# Editing a minibinder against a Fructobacillus single-stranded DNA-binding protein

The target is a single-stranded DNA-binding protein from Fructobacillus.

Target sequence: MSMNIAALRGRLVMKTELARTASGKTFTTGRIAVPRNFTNKDGERPTDFFRFVLWGKQAQNFVELVDQGDRIGLDGHLQSSSYEKDGYTHFVTDIYVDHFDLIETRQDKEILRHQLAENELVSDGNDEVVVTDDDLPF

Starting binder sequence: SKEIKKLIKEIRKLIKEGKNPKKIKKLLKKLAKLVLKENKKGKLKLSKEERQLFYEAKENAGRYSDKKDFQFFKDIILYMIEIVEENQ

Predicted complex (target, then binder):
């Protein structure tokens, strides 16, 4: 009995799309950007880009809820595969995701605040305190 | 192509200086346009996933809006540059 656990926090590299296998199973694939905890000799912080797969309802939810650049958590396991091309064996490793979390961003909080203010139309002290903006966005 | 190589050099310079995010964004859009054009001509190979990344950059480079997203944006730009350089 072996242990195979992958848990990552990072940002979605690109918007994902739903797809189906030949047998009709729904899935989606994507790539998560995960910065390393330390810098290299050039003073830069390397970032790893990992491919992941979600299946079924989780795939549908992910495609609906998560956009490029959103901060997410993924947990699941690693699964490898191989294929032959031009006489060479190529190995691919993917994260097979069991559960994902969409982690709130400053934008998500601003959207929520606008929705709450629009619905209530009454000011009070219930507004959420938001992280200050230190730098300009891209 | 020569124009793509010039854009990559200028983008790397601006990223290293850590300034001019508006200019970096403009140059990234231009790079994405040229890369997609060369891909359509068959001069530069991209996977479906890679094409989507360049297409998003062409259409929507402004989606990164807060301070913490600048490092992510830098990481994505460098990743895209590596894709281009590996396929030339």
């Amino acid at each position: 009995m072996s242990m195979n656990i992958a848990a990552l926090r990072g940002r979605l590299v690109m918007k994902t799309e739903l797809a189906r296998t030949a047998s009709g199973k729904t899935f989606t694939t994507g790539r998560i950007a995960v910065p390393r905890n330390f810098t290299n000799k050039d003073g830069e912080r390397p970032t790893d880009f990992f491919r992941f797969v979600l299946w079924g309802k989780q795939a549908q939810n992910f495609v609906e809820l998560v956009d490029q650049g959103d901060r997410i958590g993924l947990d699941g396991h690693l699964q490898s595969s191989s294929y032959e091309k031009d006489g060479y064996t190529h190995f691919v490793t993917d994260i097979y995701v069991d559960h994902f979390d969409l982690i709130e961003t400053r934008q998500d909080k601003e959207i929520l605040r606008h929705q709450l203010a629009e619905n209530e139309l009454v000011s009070d002290g219930n507004d959420e305190v938001v992280v200050t903006d230190d730098d300009l966005p891209f | 192509s020569k124009e793509i190589k010039k854009l990559i050099k200028e983008i790397r310079k601006l990223i290293k200086e850590g300034k001019n995010p508006k200019k970096i964004k403009k140059l990234l859009k231009k790079l994405a346009k040229l890369v997609l054009k060369e891909n359509k001509k068959g001069k530069l190979k991209l996977s479906k996933e890679e094409r989507q990344l360049f297409y998003e950059a062409k259409e929507n480079a402004g989606r990164y809006s807060d301070k913490k997203d600048f490092q992510f944006f830098k990481d994505i730009i460098l990743y895209m540059i590596e894709i281009v350089e590996e396929n030339q």

Every structure and binding effect described here is computed rather than measured.

## Candidate 1: I76→R

The I76→R edit is predicted to compromise affinity for the target. In the starting design, I76 on the binder's fourth helix rests against target V13. With arginine there, no reliable binding pose emerges, plausibly because a long, charged side chain is a poor partner for valine. The starting design remains the current lead.

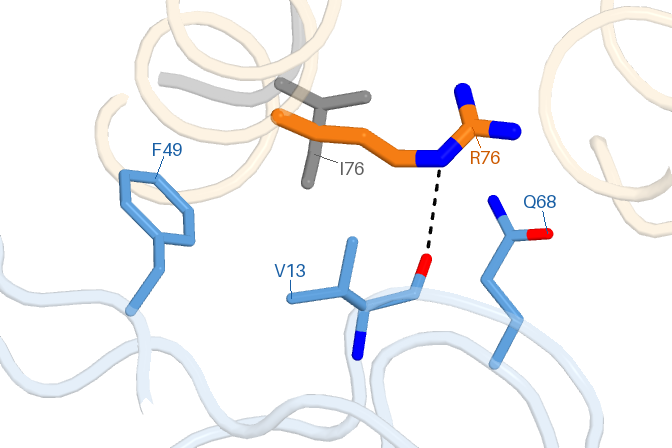
Binder edit I76→R, with the old side chain in gray, the new one in orange, and target V13, F49 and Q68 in blue. Each close-up shows one of several predicted models, with close polar atoms joined by dashes; a bond that most other predictions lack is treated as absent in the text.

## Candidate 2: P21→F + K67→N + F72→Q + Y79→T

According to the structural model, P21→F + K67→N + F72→Q + Y79→T decreases binding. Binder P21 and K67 have no lasting contact to lose. On helix 4, however, F72 lies against target R11, A33 and G69, while Y79 touches target R31 and F49 and hydrogen-bonds to R31. Trading both rings for smaller polar groups probably explains why the pose becomes uncertain, though no edit is isolated. None is kept.

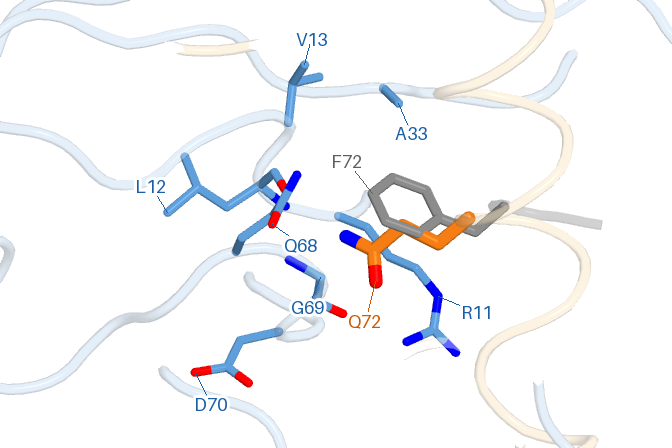
Binder edit F72→Q, laid onto the earlier pose, near target R11, A33 and G69.

## Candidate 3: I76→L

The predicted effect of I76→L on binding, judged against the current lead, is an improvement. Where isoleucine presses on target V13, leucine only grazes target V13 and Q68, and the binder moves. Leucine stays hydrophobic but branches farther from the backbone, which may let helix 4 seat more comfortably. The edit is carried forward.

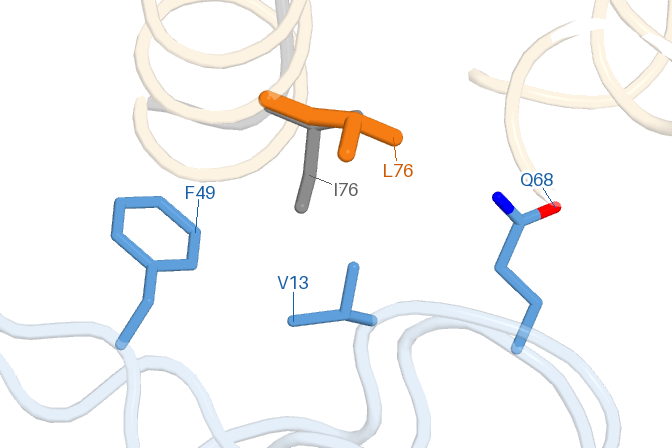
Binder edit I76→L beside target V13, F49 and Q68.

## Candidate 4: Y64→G

Introduce Y64→G and what you get is a steep decline in predicted binding. Y64, on binder helix 3, only brushes target Q68, yet the glycine variant cannot be placed with confidence. So light a contact hardly explains the loss; glycine may also loosen the helix or remove internal packing. The current lead keeps Y64.

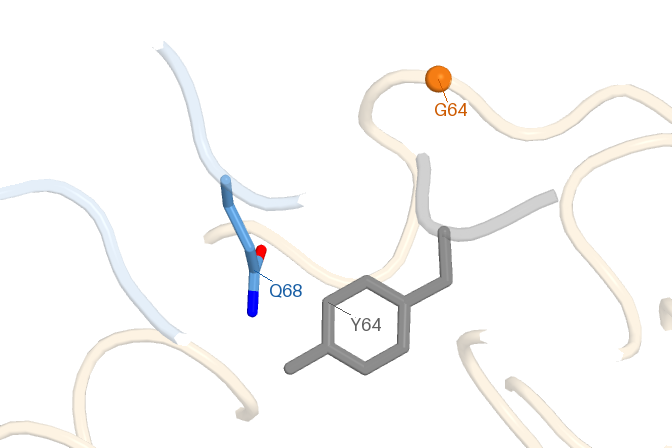
Binder edit Y64→G, laid onto the earlier pose, beside target Q68.

## Candidate 5: L76→F

The L76→F edit is expected to compromise affinity severely. Leucine's light touch on target V13 and Q68 gives way to an unresolved pose. Since arginine also fares poorly here, the site seems to suit a medium aliphatic side chain, and a rigid ring may be too bulky. L76 stays.

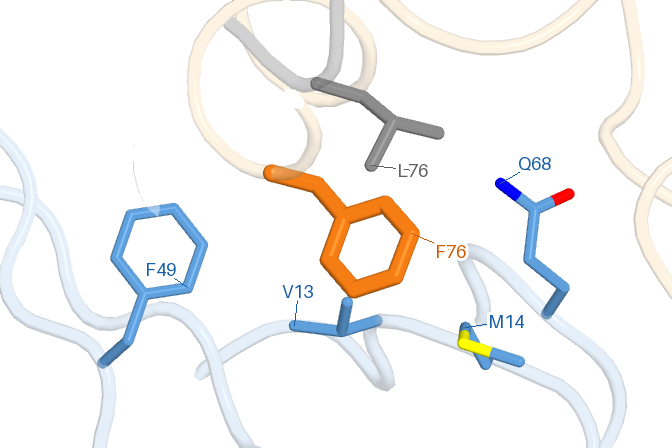
Binder edit L76→F among target V13, M14, F49 and Q68.

## Candidate 6: E49→W + L53→M + E56→Q + K68→Y

In the model, E49→W + L53→M + E56→Q + K68→Y decreases binding. In the current lead, E49 and L53 on helix 3 both lean on target M14, and E56 skims target M14, K15 and Q68. Salt bridges join binder E49 to target R31 and binder K68 to target D70. The variant has no dependable pose. Replacing both charges with large aromatic groups is a possible cause, but the edits cannot be separated, and all are dropped.

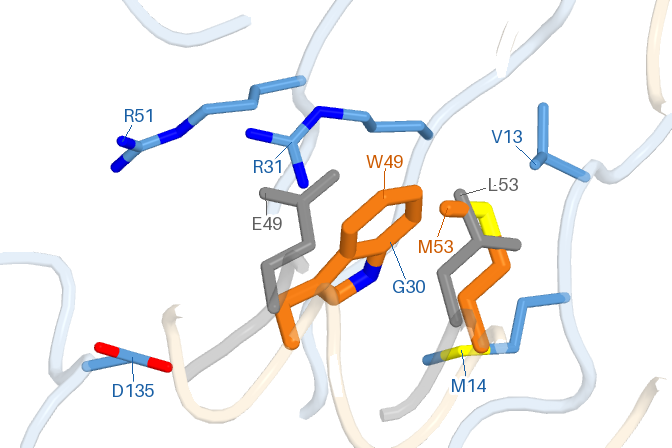
Binder edits E49→W + L53→M near target V13, M14 and R31.

## Candidate 7: Q52→T + L53→Y + K68→T + F72→I

Against the current lead, the computed effect of Q52→T + L53→Y + K68→T + F72→I is a large reduction in binding. Beforehand, binder Q52 and K68 hydrogen-bond to the backbones of target K15 and Q68, respectively. Binder L53 meets target M14, and binder F72 covers target R11, A33 and G69. Afterward, no pose is convincing. Both contacting helices change at once, and beta-branched threonine and isoleucine may suit them less well. The set is discarded.

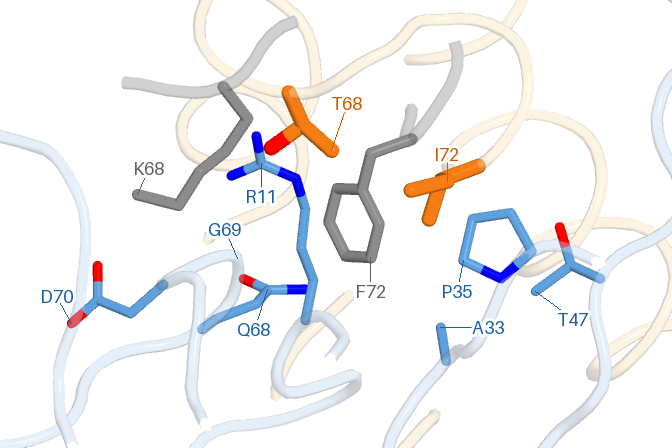
Binder edits F72→I + K68→T near target R11, A33, G69 and D70.

## Candidate 8: F72→L

Introduce F72→L alone and predicted binding falls sharply. The phenylalanine ring spans target R11, A33 and G69, whereas leucine yields no trustworthy pose. Alanine and glycine offer a shallow surface, and arginine can lie along a ring, so a flat aromatic face probably matters beyond hydrophobicity alone. F72 is retained.

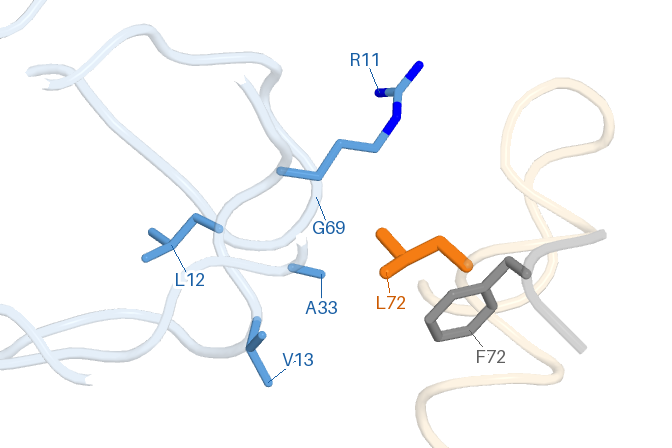
Binder edit F72→L beside target R11, A33 and G69.

## Candidate 9: K74→M

The K74→M edit is predicted to spare affinity. K74, on binder helix 4, forms a salt bridge with target E44; methionine finds no stable partner, and the pose changes. The bridge appears dispensable in this design, or the movement offsets its loss. The current lead is unchanged.

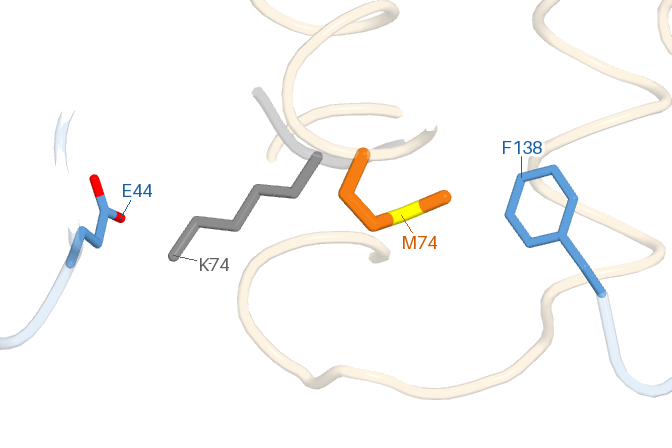
Binder edit K74→M with target E44 and F138.

## Candidate 10: L78→Y

According to the structural model, L78→Y increases binding. Neither side chain at this helix 4 position holds a contact with the target, but the binder repositions and its Y64 gains a hydrogen bond to target Q68. The benefit looks indirect, perhaps arising from altered packing within the binder. Y78 joins the current lead.

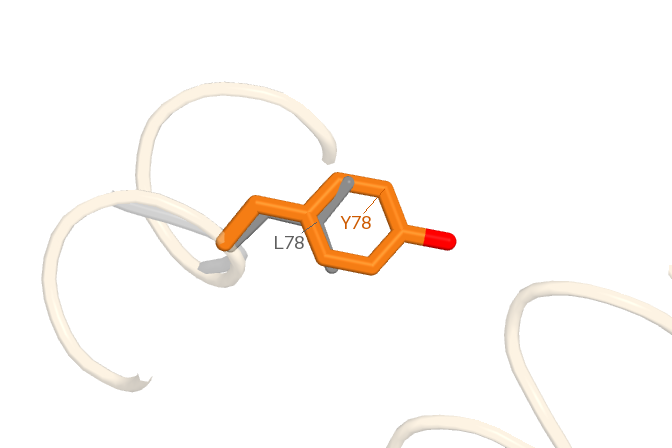
Binder edit L78→Y, with the old binder laid onto the new pose and no target residue close enough to draw.

## Candidate 11: Y55→K + G62→N + D75→A

The predicted effect of Y55→K + G62→N + D75→A, judged against the current lead, is an improvement in binding. Positions 55 and 62 on binder helix 3 make no persistent target contact before or after. On helix 4, alanine gives up aspartate's hydrogen bond to target T47 but still sits against it. As the pose adjusts, binder L76 settles on target V13 and binder K74 on target E44, while binder Y64 loses its packing against target Q68.

Alanine favors helices, and removing a glycine may add rigidity, but neither edit can be credited alone. All three are carried forward.

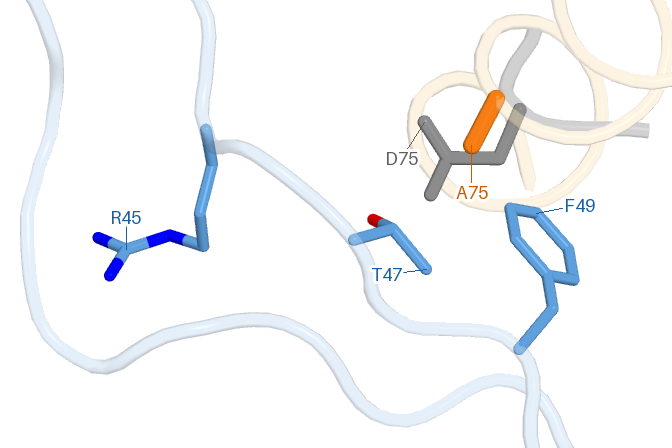
Binder edit D75→A near target R45, T47 and F49.

## Candidate 12: K74→M

The K74→M edit, repeated on the current lead, compromises predicted affinity. Here lysine both lies against target E44 and pairs with its charge. Methionine does neither, and the binder moves. The same edit is neutral in candidate 9, so the lysine's value apparently depends on the surrounding sequence and pose. K74 stays.

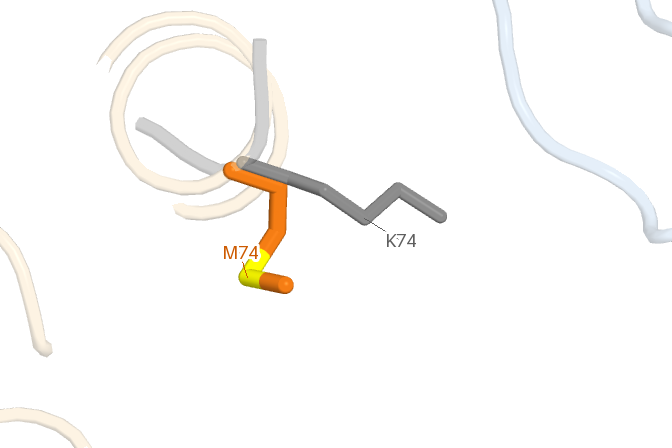
Binder edit K74→M, with the old binder laid onto the new pose and no target residue within drawing range.

## Candidate 13: E49→N + Q52→R + K68→R + A75→V

As modelled, E49→N + Q52→R + K68→R + A75→V greatly decreases binding. In the current lead, E49 bridges to target R31, Q52 lies along target M14 and K15, and A75 meets target T47; K68 no longer has a regular partner. The variant cannot be positioned reliably. A lost salt bridge, a positive charge beside target K15 or crowding at target T47 could each contribute. None of the edits is adopted.

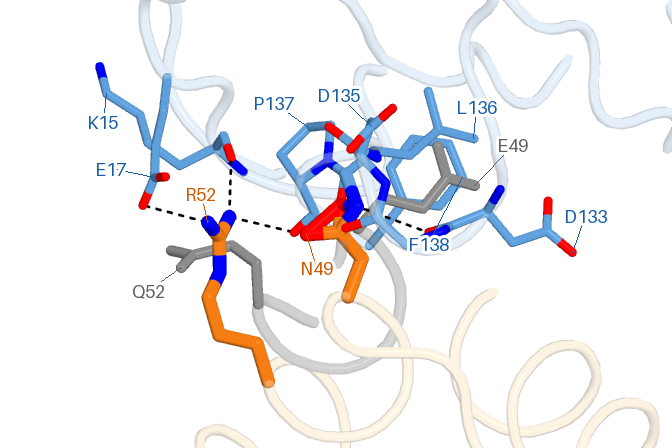
Binder edits Q52→R + E49→N with target K15, E17 and D133 through F138.

## Candidate 14: K68→D

Introduce K68→D and what you get is essentially no shift in predicted binding. Unlike the unengaged lysine, aspartate on binder helix 4 makes a salt bridge with target R71 and a backbone hydrogen bond with target R11. Elsewhere, binder N60 replaces E56 as a hydrogen-bond partner of target Q68, and binder K74 loses its packing against target E44. Gains and losses may cancel. The current lead keeps K68.

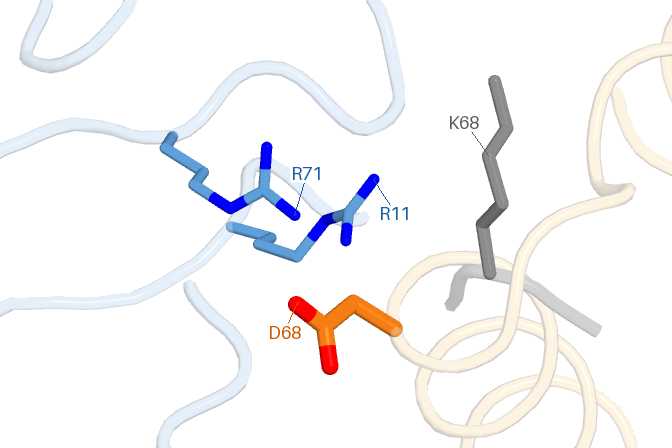
Binder edit K68→D, with the old binder laid onto the new pose, near target R11 and R71.

## Candidate 15: E56→Q + A57→T + Y64→F + D66→S

Together, E56→Q + A57→T + Y64→F + D66→S boost predicted affinity. On binder helix 3, Q56 keeps the packing and backbone hydrogen bond with target K15 but lets go of target M14 and Q68. T57 hydrogen-bonds to target Q68, where alanine had no contact, and F64 trades tyrosine's hydrogen bond to that residue for packing against target Q68 and G69. Binder loop position 66 stays out of contact.

Unedited binder residues also gain partners: Q52 leaves target M14 and hydrogen-bonds to target E17, N60 hydrogen-bonds to target Q68, and R63 forms a salt bridge with target D70. This broader polar network plausibly underlies the gain, which belongs to the set as a whole. All four edits are kept.

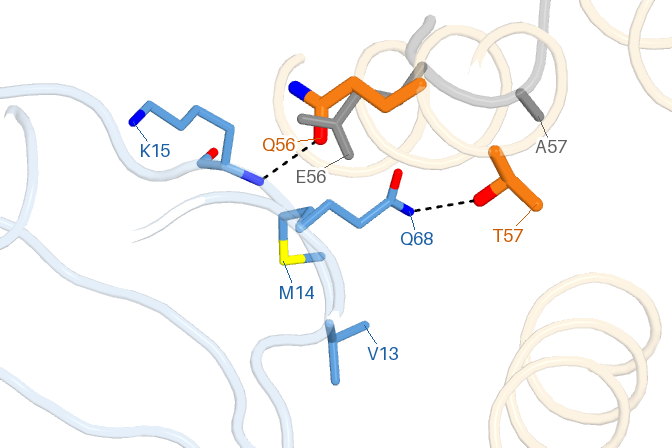
Binder edits E56→Q + A57→T beside target V13, M14, K15 and Q68.

## Candidate 16: Q56→E + K74→F + Y79→F

According to the structural model, Q56→E + K74→F + Y79→F decreases binding. Binder E56 preserves the contacts with target K15, but F74 loses the salt bridge to target E44. Binder F79 still covers target V13, R31 and F49, yet lacks the hydroxyl that bonds to R31. The pose moves, separating binder Q52 from target E17 and binder R63 from target D70. These polar losses together probably account for the decline, and the current lead stands.

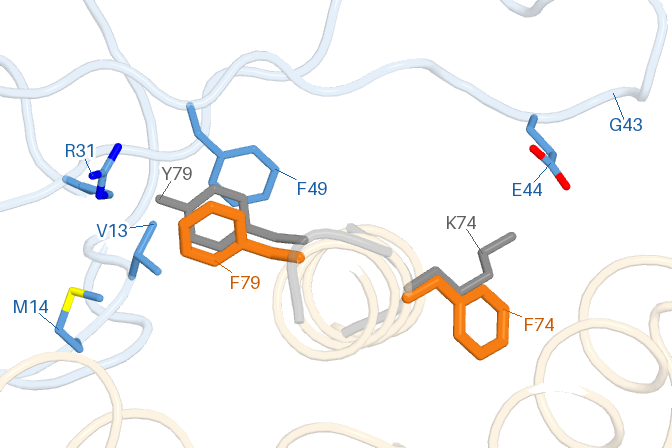
Binder edits Y79→F + K74→F near target V13, R31, E44 and F49.

## The final design

Candidate 15 is the best overall, with far better predicted binding than the start. It carries Y55→K + E56→Q + A57→T + G62→N + Y64→F + D66→S + D75→A + I76→L + L78→Y, and its interface is modelled with confidence.

Final binder sequence: SKEIKKLIKEIRKLIKEGKNPKKIKKLLKKLAKLVLKENKKGKLKLSKEERQLFKQTKENANRFSSKKDFQFFKALIYYMIEIVEENQ

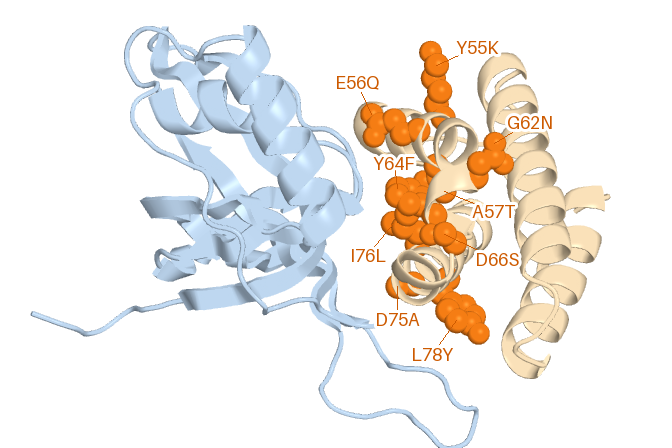
The final complex, with the target in pale blue, the binder in pale orange and side chains that differ from the start as orange spheres.

## What this target wants from a binder

On binder helix 4, the predictions favor phenylalanine at 72 over target R11, A33 and G69, and leucine at 76 against target V13. Lysine at 74, facing target E44, helps in some contexts, and tyrosine at 78 helps without a direct contact. Evidence from combined edits, which is less certain, supports a small residue at 75 beside target T47 and tyrosine at 79 against target R31 and F49.

On helix 3, the best model places hydrophobic L53 on target V13 and M14, and aromatic F64 on target Q68 and G69. Neutral polar side chains at binder 52, 56, 57 and 60 hydrogen-bond to target E17, K15 and Q68. Binder K48, R63 and D69 complement the charges of target E17, D70 and R11, respectively, although R63 also sits near the like charge of target R11.

The predictions disfavor losing the ring at binder 72, arginine or phenylalanine at 76, and glycine at 64. Every set that replaces binder E49, L53 or Y79 also lowers predicted binding, so those positions are best probed one edit at a time.